The target was a GatB/YqeY domain-containing protein from Leptospira: MSVSQRQLKLIKEAAELLVMEHRLTSEEAVLVISTAIKKELSIRNTNFEKLETGSKIERTSFTRNVVKSVQDALEANPYWRSHNLDKSIDNFYRVLHKHWD

The starting antibody Fv, numbered sequentially along each chain, was: VH: EVQLVQSGAEVKKPGSSVKVSCKASGGSFDFTPISWVRQAPGQGLEWMGGITPISGRTPYAQKFQGRVTITADESTSTAYMELSSLRSEDTAVYYCARGKSSKGGFYIWGQGTLVTVSS VL: NFMLTQPHSVSESPGKTVTISCTRSSGSIGSDYVYWYQQRPGSAPTTVIYDNNKRPSGVPDRFSGSIDSSSNSASLTISGLKTEDEADYYCQSFDDSLLVMVFGGGTKLTVL

This is the structural model for those sequences.
């Protein structure tokens, strides 16, 4: 499985969780997650391949920042978010973090 | 330092349309909705609708459903509100507003655009 | 959708404390956050309270917000009133069932 295929699988699995737990469409969930990932890759001047071969500390830090960006987007948009954001964010972090292994 | 800068005042005839712009300067659009709120002379604030710029989702107040169209241009960081079939009671100051990290409220307001509808 | 009812006007002397109420007509006031906006004559609104009781940067701590479930209302409290506080004040909340924003009718504060 290529790096692009693994990245798409991550986004799709994470998006399914957001759709299930919030009022986003699948398209909106993919957009939020992919935008957060692209922003964090740009800030770090890196890519998925470098992260996959890099340190656990770097991957964990990347994941926390992506989760924070998604959390901020949900908090800022009442038409998307559900009432149980804290639990949803914890589940979202676990899905993303588990993907690295 | 984010600001919302609106287009200038307009004078319109009944039955026509008006399109007001709202540019986010000092920042870019993201997932935060931009709302349009109007205020007739001597009256209170009235929510018209909003848009999530990156997705295009546009909730509208029932009163304006069918007459209002809200759009966004992500490349220029500009939102637009178009109100059709204008009547004299549509004379008002029209504001755009957006949140920051709040959960459904506004943090930043545009300066307002006066639209006068007179025959 | 629900309505938010505010007194039409309130007045009080400089240095005193005023409370402006915002009563929700149906459903719980606690179902979503309440926001408060200040509008001086001829000016755009500005936000003085967000998320029920939080102040944006630059808003003095003499502005406070609260929620009272028993009366199904929110309140804006301004202590140590100054003449510059003379303005219209609006509450706003979100109707989570209809997914729309709802404003109160506004309160004119006069500082004498």
């Amino acid at each position: 499985m290529s790096v692009s295929q693994r990245q798409l699988k991550l986004i799709k699995e994470a998006a399914e969780l957001l759709v299930m737990e919030h009022r986003l469409t699948s398209e909106e969930a993919v957009l939020v997650i992919s935008t957060a990932i692209k922003k964090e890759l740009s800030i770090r001047n890196t890519n998925f391949e470098k992260l996959e071969t890099g340190s656990k500390i770097e991957r964990t830090s990347f994941t926390r920042n992506v989760v924070k960006s998604v959390q901020d987007a949900l908090e800022a948009n009442p038409y998307w978010r559900s009432h149980n954001l804290d639990k949803s964010i914890d589940n979202f972090y676990r899905v993303l973090h588990k993907h690295w292994d | 330092e984010v600001q919302l800068v609106q287009s200038g005042a307009e004078v319109k005839k009944p039955g026509s349309s008006v399109k007001v712009s709202c540019k986010a300067s000092g920042g870019s659009f993201d997932f935060t909705p931009i709302s349009w709120v109007r205020q007739a002379p001597g009256q209170g604030l009235e929510w018209m609708g909003g848009i999530t710029p990156i997705s295009g989702r546009t909730p509208y107040a029932q009163k304006f459903q069918g007459r209002v169209t809200i759009t966004a241009d992500e490349s220029t960081s500009t939102a637009y509100m178009e109100l059709s079939s204008l009547r004299s009671e549509d004379t008002a100051v029209y504001y755009c507003a957006r949140g920051k990290s709040s959960k459904g409220g506004f943090y930043i307001w545009g300066q307002g655009t006066l639209v006068t509808v007179s025959s | 959708n629900f309505m938010l009812t505010q007194p039409h006007s309130v007045s009080e002397s400089p240095g005193k404390t005023v409370t402006i109420s915002c009563t929700r007509s149906s459903g719980s006031i606690g179902s979503d956050y309440v926001y408060w906006y200040q509008q001086r004559p001829g000016s755009a609104p500005t936000t003085v309270i967000y998320d029920n009781n939080k102040r944006p940067s630059g808003v003095p701590d003499r502005f406070s917000g609260s929620i009272d479930s028993s009366s199904n209302s929110a309140s804006l409290t301004i202590s140590g009133l100054k003449t510059e506080d003379e303005a219209d004040y609006y509450c706003q909340s979100f109707d989570d069932s209809l997914l729309v924003m709802v404003f109160g009718g506004g309160t004119k504060l006069t500082v004498l």

All structures here were predicted, and every statement about binding was computed from those models rather than measured.

Trial 1 combined heavy-chain S102G + light-chain M101E. The serine, in CDR-H3, had only grazed target E75 and A76, and the methionine, in CDR-L3, had just reached target P78 and Y79. With these changes introduced, we saw far tighter predicted binding, and the variant became the incumbent. Heavy-chain G102 made a backbone-to-backbone hydrogen bond with target D72, while light-chain E101 lay against target Y79 and hydrogen-bonded to it. Among other shifts, heavy-chain F31 reached target L31, and light-chain D96 lost its salt bridge to target R23. Glycine probably let the loop approach the helix, and glutamate offered the tyrosine a polar partner, but their contributions could not be separated.

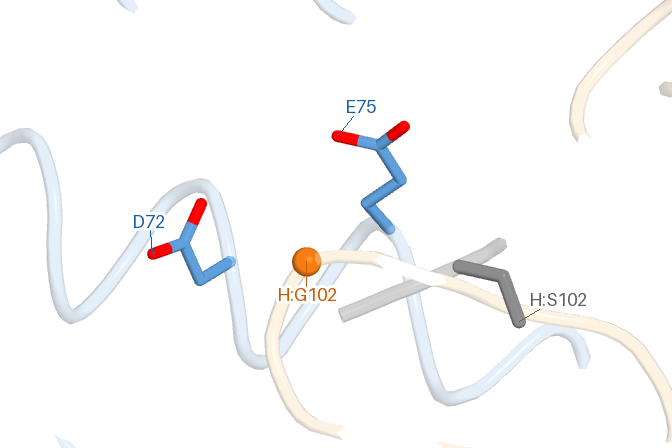
Heavy-chain S102G near target D72 and E75, with the old binder laid onto the new pose, the old side chain gray, the new residue orange and the target residues blue. Each close-up shows one of several predicted models, with close polar atoms joined by dashes; the text goes by what most predictions agree on, which may be fewer bonds.

Trial 2 made light-chain Y33N in CDR-L1, where the tyrosine had rested against target R81. Once this was in the sequence, predicted affinity was about unchanged, and the incumbent stayed. The asparagine found no steady partner, and the salt bridge from light-chain D32 to target R81 also disappeared, suggesting that this edge contributed little in that design.

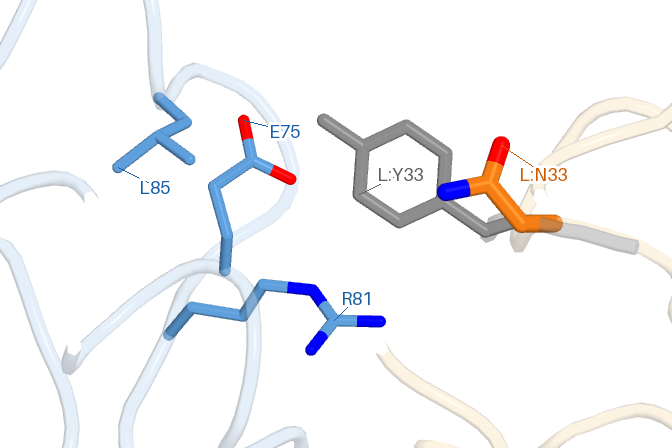
Light-chain Y33N with target E75, R81 and L85.

Trial 3 placed light-chain L99D in CDR-L3, replacing a leucine that leaned on target R23. This variant was predicted to bind less tightly than the incumbent and was set aside. The aspartate did form a salt bridge with target R23, and it touched target Y79. Perhaps the ion pair did not repay the cost of stripping water from a carboxylate at a spot that suited leucine.

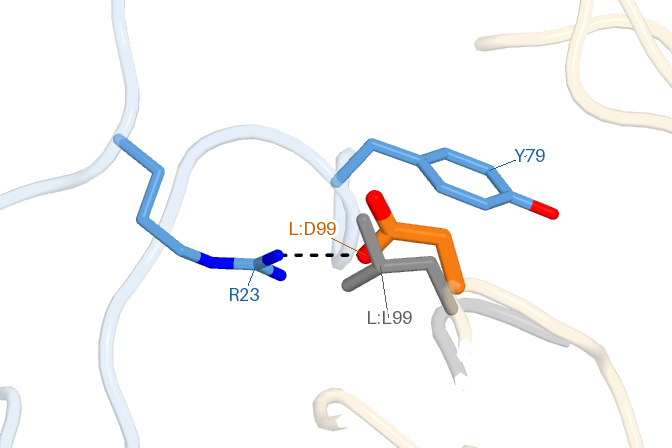
Light-chain L99D beside target R23 and Y79.

Trial 4 tried heavy-chain T32V in CDR-H1, where the threonine had brushed target A76. Set against the incumbent, the variant was predicted to bind about the same, and it was not kept. Valine sat more fully against that alanine, but exchanging a hydroxyl for a methyl probably buried too little extra surface to matter.

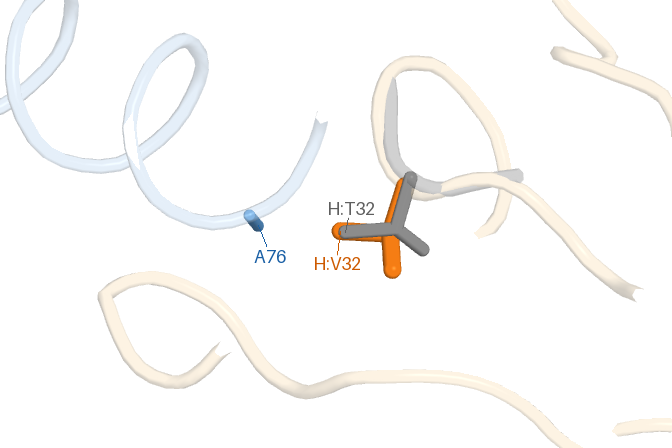
Heavy-chain T32V next to target A76.

Trial 5 made heavy-chain R57K in CDR-H2. The arginine had formed a salt bridge with target E28 and a hydrogen bond to the backbone of target R23. The sequence containing lysine bound with much the same modelled tightness, so the incumbent remained. Lysine kept the salt bridge and lost the hydrogen bond, while heavy-chain I54 gained contact with target W80. The positive charge seemed to be the more useful part of what arginine supplied.

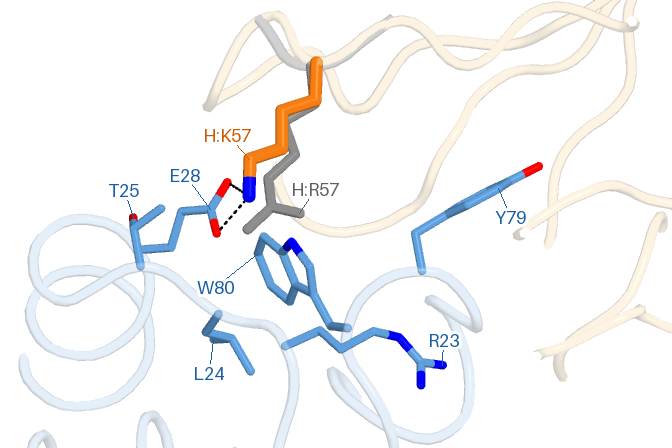
Heavy-chain R57K with target R23, E28, Y79 and W80.

Trial 6 paired light-chain D51R + D96N. The first aspartate, in CDR-L2, had sat against the like-charged target E75, and the second, in CDR-L3, had scarcely reached target R23. On introducing the pair, we saw predicted binding hold roughly steady, and neither was carried forward. Light-chain R51 formed a salt bridge with target E75, and light-chain N96 hydrogen-bonded to target R23. Both looked favorable, but competition from water may have left them little net value.

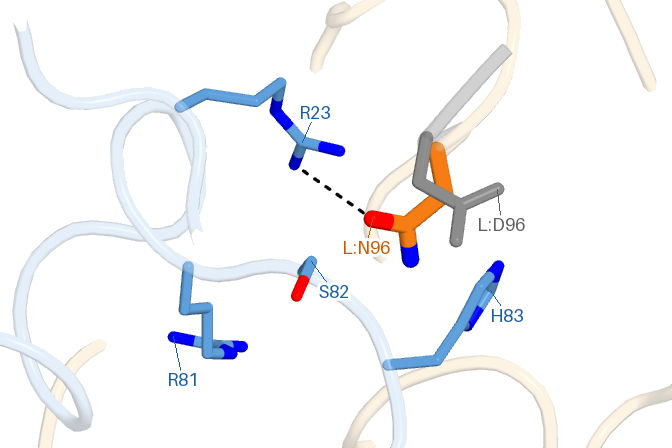
Light-chain D96N with target R23, R81, S82 and H83.

Trial 7 made heavy-chain K103V in CDR-H3, where the incumbent's lysine had no lasting contact with the target. With valine in the sequence, predicted affinity was higher, and this became the incumbent. The valine only skimmed target E75 and A76, and light-chain D51 no longer pressed against target E75. These contacts did not really explain the gain, although a branched side chain might have steadied the loop.

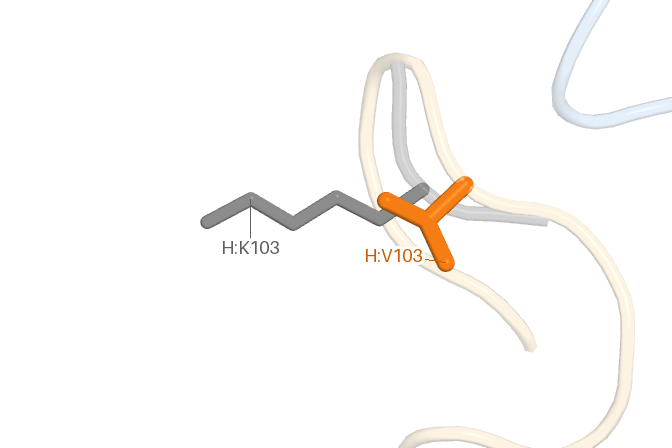
Heavy-chain K103V, with no target residue close enough to draw.

Trial 8 combined heavy-chain I54L + F106Q. The isoleucine, in CDR-H2, had touched target L31, while the phenylalanine, in CDR-H3, had no consistent target contact. The variant was predicted to bind far less tightly than the incumbent and was dropped. Its placement on the target was too uncertain for contacts to be read. The phenylalanine may have supported the loop or the pairing of the two variable domains, but neither change was tested alone.

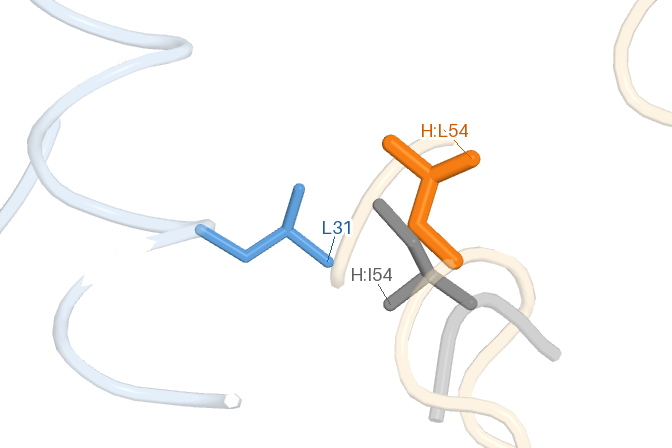
Heavy-chain I54L and target L31.

Trial 9 joined light-chain L99R + E101D. The leucine had lain against target R23, and the glutamate had both packed against and hydrogen-bonded to target Y79. Compared with the incumbent, the variant was far weaker in predicted binding and was not kept. Light-chain R99 put a positive charge beside target R23, and light-chain D101 kept the hydrogen bond but lost the packing. Repulsion, shorter reach or both could have outweighed a regained salt bridge between light-chain D96 and target R23.

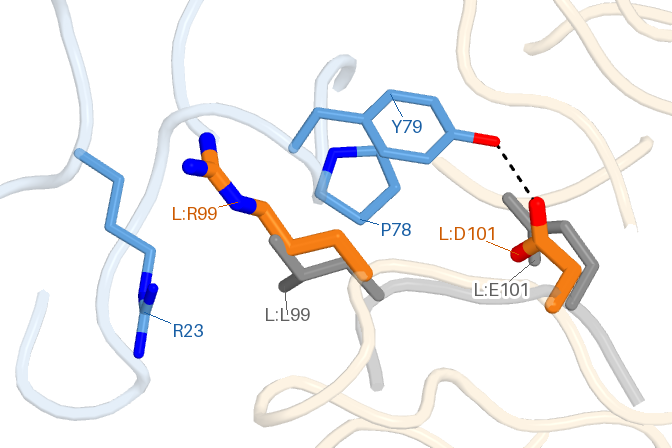
Light-chain L99R + E101D with target R23, P78 and Y79.

Trial 10 made heavy-chain G102I + light-chain E101D, altering the glycine bonded to the backbone of target D72 and the glutamate that held target Y79. The sequence containing both bound far more loosely in the model, and the incumbent stood. Isoleucine touched target D72 without the backbone bond, and aspartate again kept only its hydrogen bond. Light-chain Y33 also lost its contacts with target E75 and R81. The bulky isoleucine plausibly held the loop off the helix, though the shortened acid may have shared the blame.

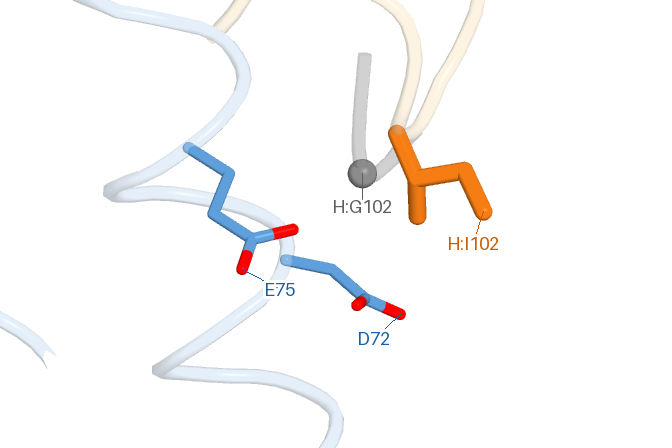
Heavy-chain G102I near target D72 and E75.

Trial 11 paired heavy-chain F31H + S55E. The CDR-H1 phenylalanine had nestled among target L31, V32, T35, A73 and W80, with a backbone hydrogen bond to target N77, and the CDR-H2 serine had hydrogen-bonded to target E28. When these went in, we saw far looser predicted binding, and both were discarded. Histidine lost target L31 and the backbone bond, while glutamate lay against target E28 and W80 without a hydrogen bond. Heavy-chain T52 also let go of target N77 and W80. A more polar ring in a greasy patch and an acid beside an acid were both plausible costs.

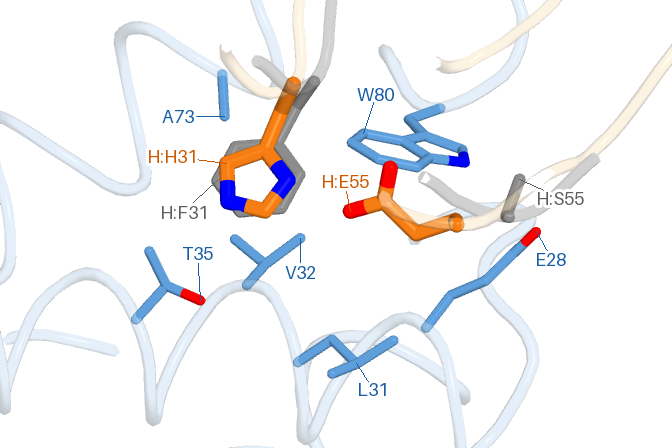
Heavy-chain F31H + S55E with target E28, L31, V32, T35, A73 and W80.

Trial 12 made light-chain F94D in CDR-L3, where the ring had covered target P78 and Y79. Once aspartate was in place, computed affinity was far lower, so the phenylalanine stayed. The aspartate formed a salt bridge with target R81, but light-chain D32 lost its own bridge to that residue. Target Y79 traded its hydrogen bond with light-chain E101 for bonds with heavy-chain S35 and W47. As a lone change, this argued that the new polar contacts could not replace aromatic packing.

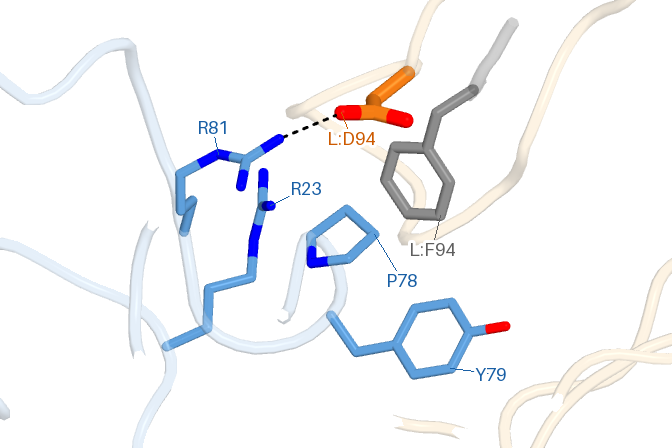
Light-chain F94D with target R23, P78, Y79 and R81.

Trial 13 tried heavy-chain T32S, at a threonine that now rested on target A76. The variant was expected to bind about as tightly as the incumbent, which was retained. Serine made only glancing contact with the alanine. Together with the valine result, this suggested a position tolerant of small side chains, polar or not.

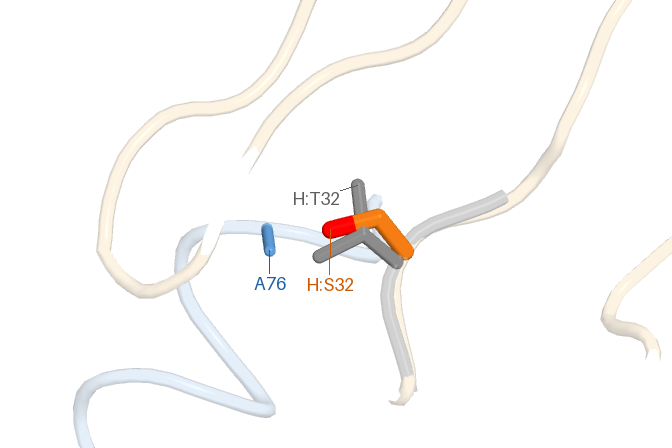
Heavy-chain T32S next to target A76.

Trial 14 combined heavy-chain S101F + light-chain F94Y. The CDR-H3 serine had lightly touched target D72, and the phenylalanine had lain over target P78 and Y79. Against the incumbent, this variant's modelled binding was far weaker, and it was rejected. Heavy-chain F101 spread across target S69, D72 and A73, but neighboring heavy-chain G102 lost its backbone bond. Light-chain Y94 kept the ring's contacts, while light-chain E101 stopped packing against target Y79. Added bulk at either site may have displaced a more valuable neighbor.

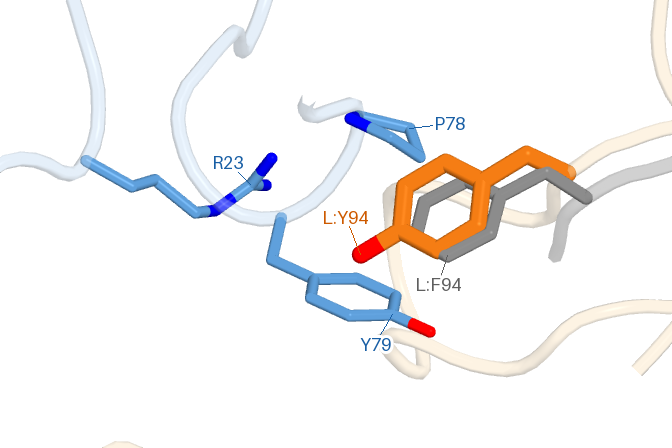
Light-chain F94Y beside target R23, P78 and Y79.

Trial 15 made heavy-chain R57F + light-chain L99A. The arginine had engaged target E28 and the backbone of target R23, whose side the leucine also touched. The sequence carrying this pair was predicted to bind far more loosely and went no further. Both new residues contacted target Y79 instead, and light-chain E101 lost its grip on that tyrosine. Removing the charge that faced target E28 was a likely cost, though the rearrangement around the tyrosine could also have mattered.

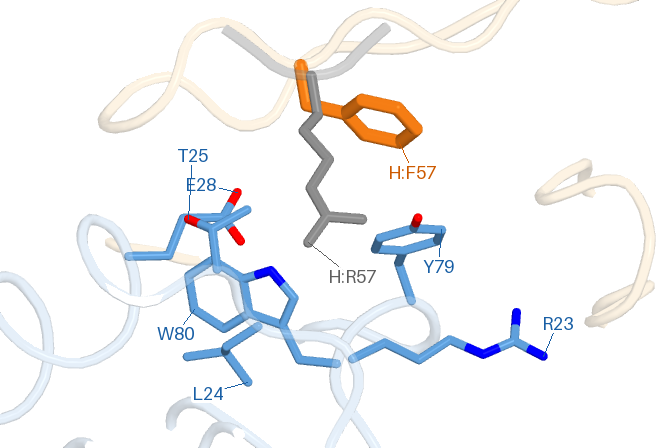
Heavy-chain R57F with target R23, E28, Y79 and W80.

Trial 16 joined heavy-chain T52M + V103Q. The CDR-H2 threonine had hydrogen-bonded to target N77 and sat against target W80, while the valine had grazed target E75 and A76. With both introduced, we saw far looser computed binding, and the incumbent held. Methionine gave up both threonine contacts for one with target Y79, glutamine found no steady partner, and heavy-chain R57 lost its bond to the target backbone. The longer methionine probably fitted this polar niche poorly, but losing valine may also have counted.

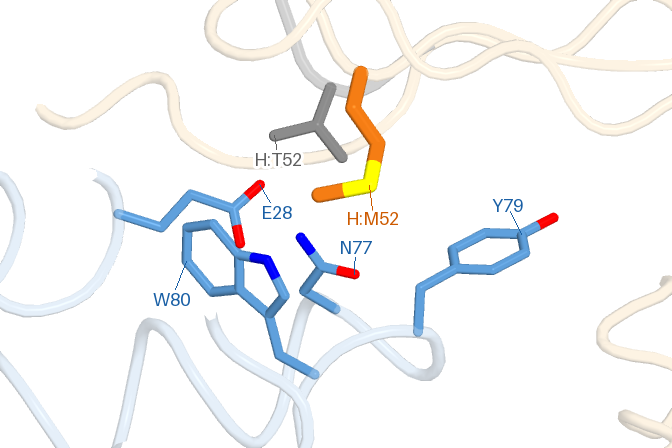
Heavy-chain T52M among target E28, N77, Y79 and W80.

Trial 17 paired heavy-chain R57Q + G104R. The arginine had held target E28 and the backbone of target R23, and the CDR-H3 glycine had just brushed target E75 and A76. Once both were in the sequence, predicted affinity was far lower, and neither was kept. Glutamine hydrogen-bonded to target W80 but could not supply the salt bridge. Heavy-chain R104 lay across target E75, A76 and P78, close to the positive target R81, and light-chain Y33 lost its contacts there. The missing ion pair, crowding and repulsion could each have contributed.

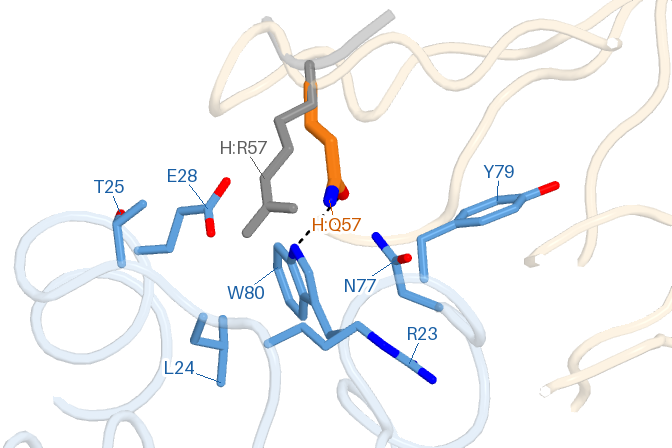
Heavy-chain R57Q with target R23, E28, N77, Y79 and W80.

Trial 18 made heavy-chain I54E + K100M. The isoleucine had rested on target L31, and the CDR-H3 lysine had made faint contact with target A76. This variant was predicted to bind more tightly than the incumbent and replaced it. Glutamate only grazed target L31, and methionine touched target A76 as lightly as lysine had, so the contacts did not account for the gain. Both changes made the binder less positive, which might have helped, but neither could be credited alone.

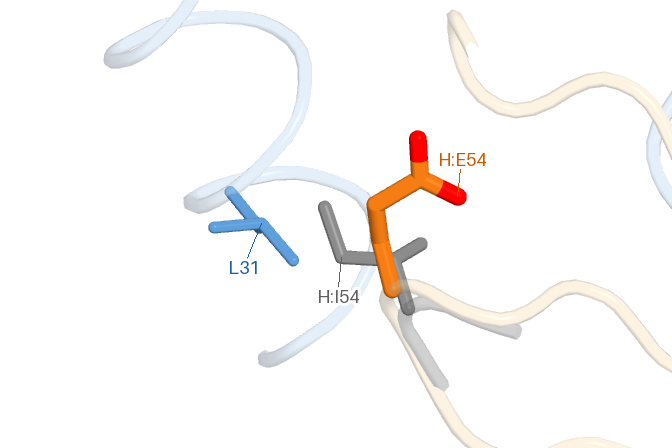
Heavy-chain I54E near target L31.

The best design overall carried heavy-chain I54E + K100M + S102G + K103V and light-chain M101E. Its interface was modelled with confidence, and it was predicted to bind far more tightly than the start. Its sequence was: VH: EVQLVQSGAEVKKPGSSVKVSCKASGGSFDFTPISWVRQAPGQGLEWMGGITPESGRTPYAQKFQGRVTITADESTSTAYMELSSLRSEDTAVYYCARGMSGVGGFYIWGQGTLVTVSS VL: NFMLTQPHSVSESPGKTVTISCTRSSGSIGSDYVYWYQQRPGSAPTTVIYDNNKRPSGVPDRFSGSIDSSSNSASLTISGLKTEDEADYYCQSFDDSLLVEVFGGGTKLTVL

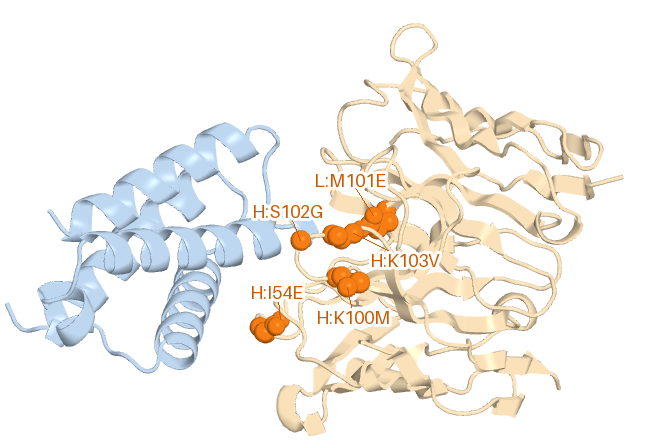
The whole final complex, with the target pale blue, the binder pale orange and the side chains that differ from the start as orange spheres.

The predictions favored a binder that gripped the target's loop from N77 to W80 and the helices beside it. That meant phenylalanine at light-chain 94, over target P78 and Y79, and apparently another at heavy-chain 31, in the hydrophobic patch around target V32 and W80. They also favored glycine at heavy-chain 102 for the backbone bond to target D72, glutamate at light-chain 101 for target Y79, small hydroxyl residues at heavy-chain 52 and 55 for target N77 and E28, and arginine or lysine at heavy-chain 57, also facing target E28. Most of these preferences rested on paired changes. Single changes favored leucine over aspartate at light-chain 99 and valine over lysine at heavy-chain 103, while heavy-chain 32 accepted each small residue tried.

The models argued against polar replacements for the two phenylalanines, added bulk at heavy-chain 101, 102 or 104, and new like charges beside target R23, E28 or R81. An extra salt bridge was no assurance of tighter predicted binding, least of all when it came at the expense of a well-placed hydrophobic side chain.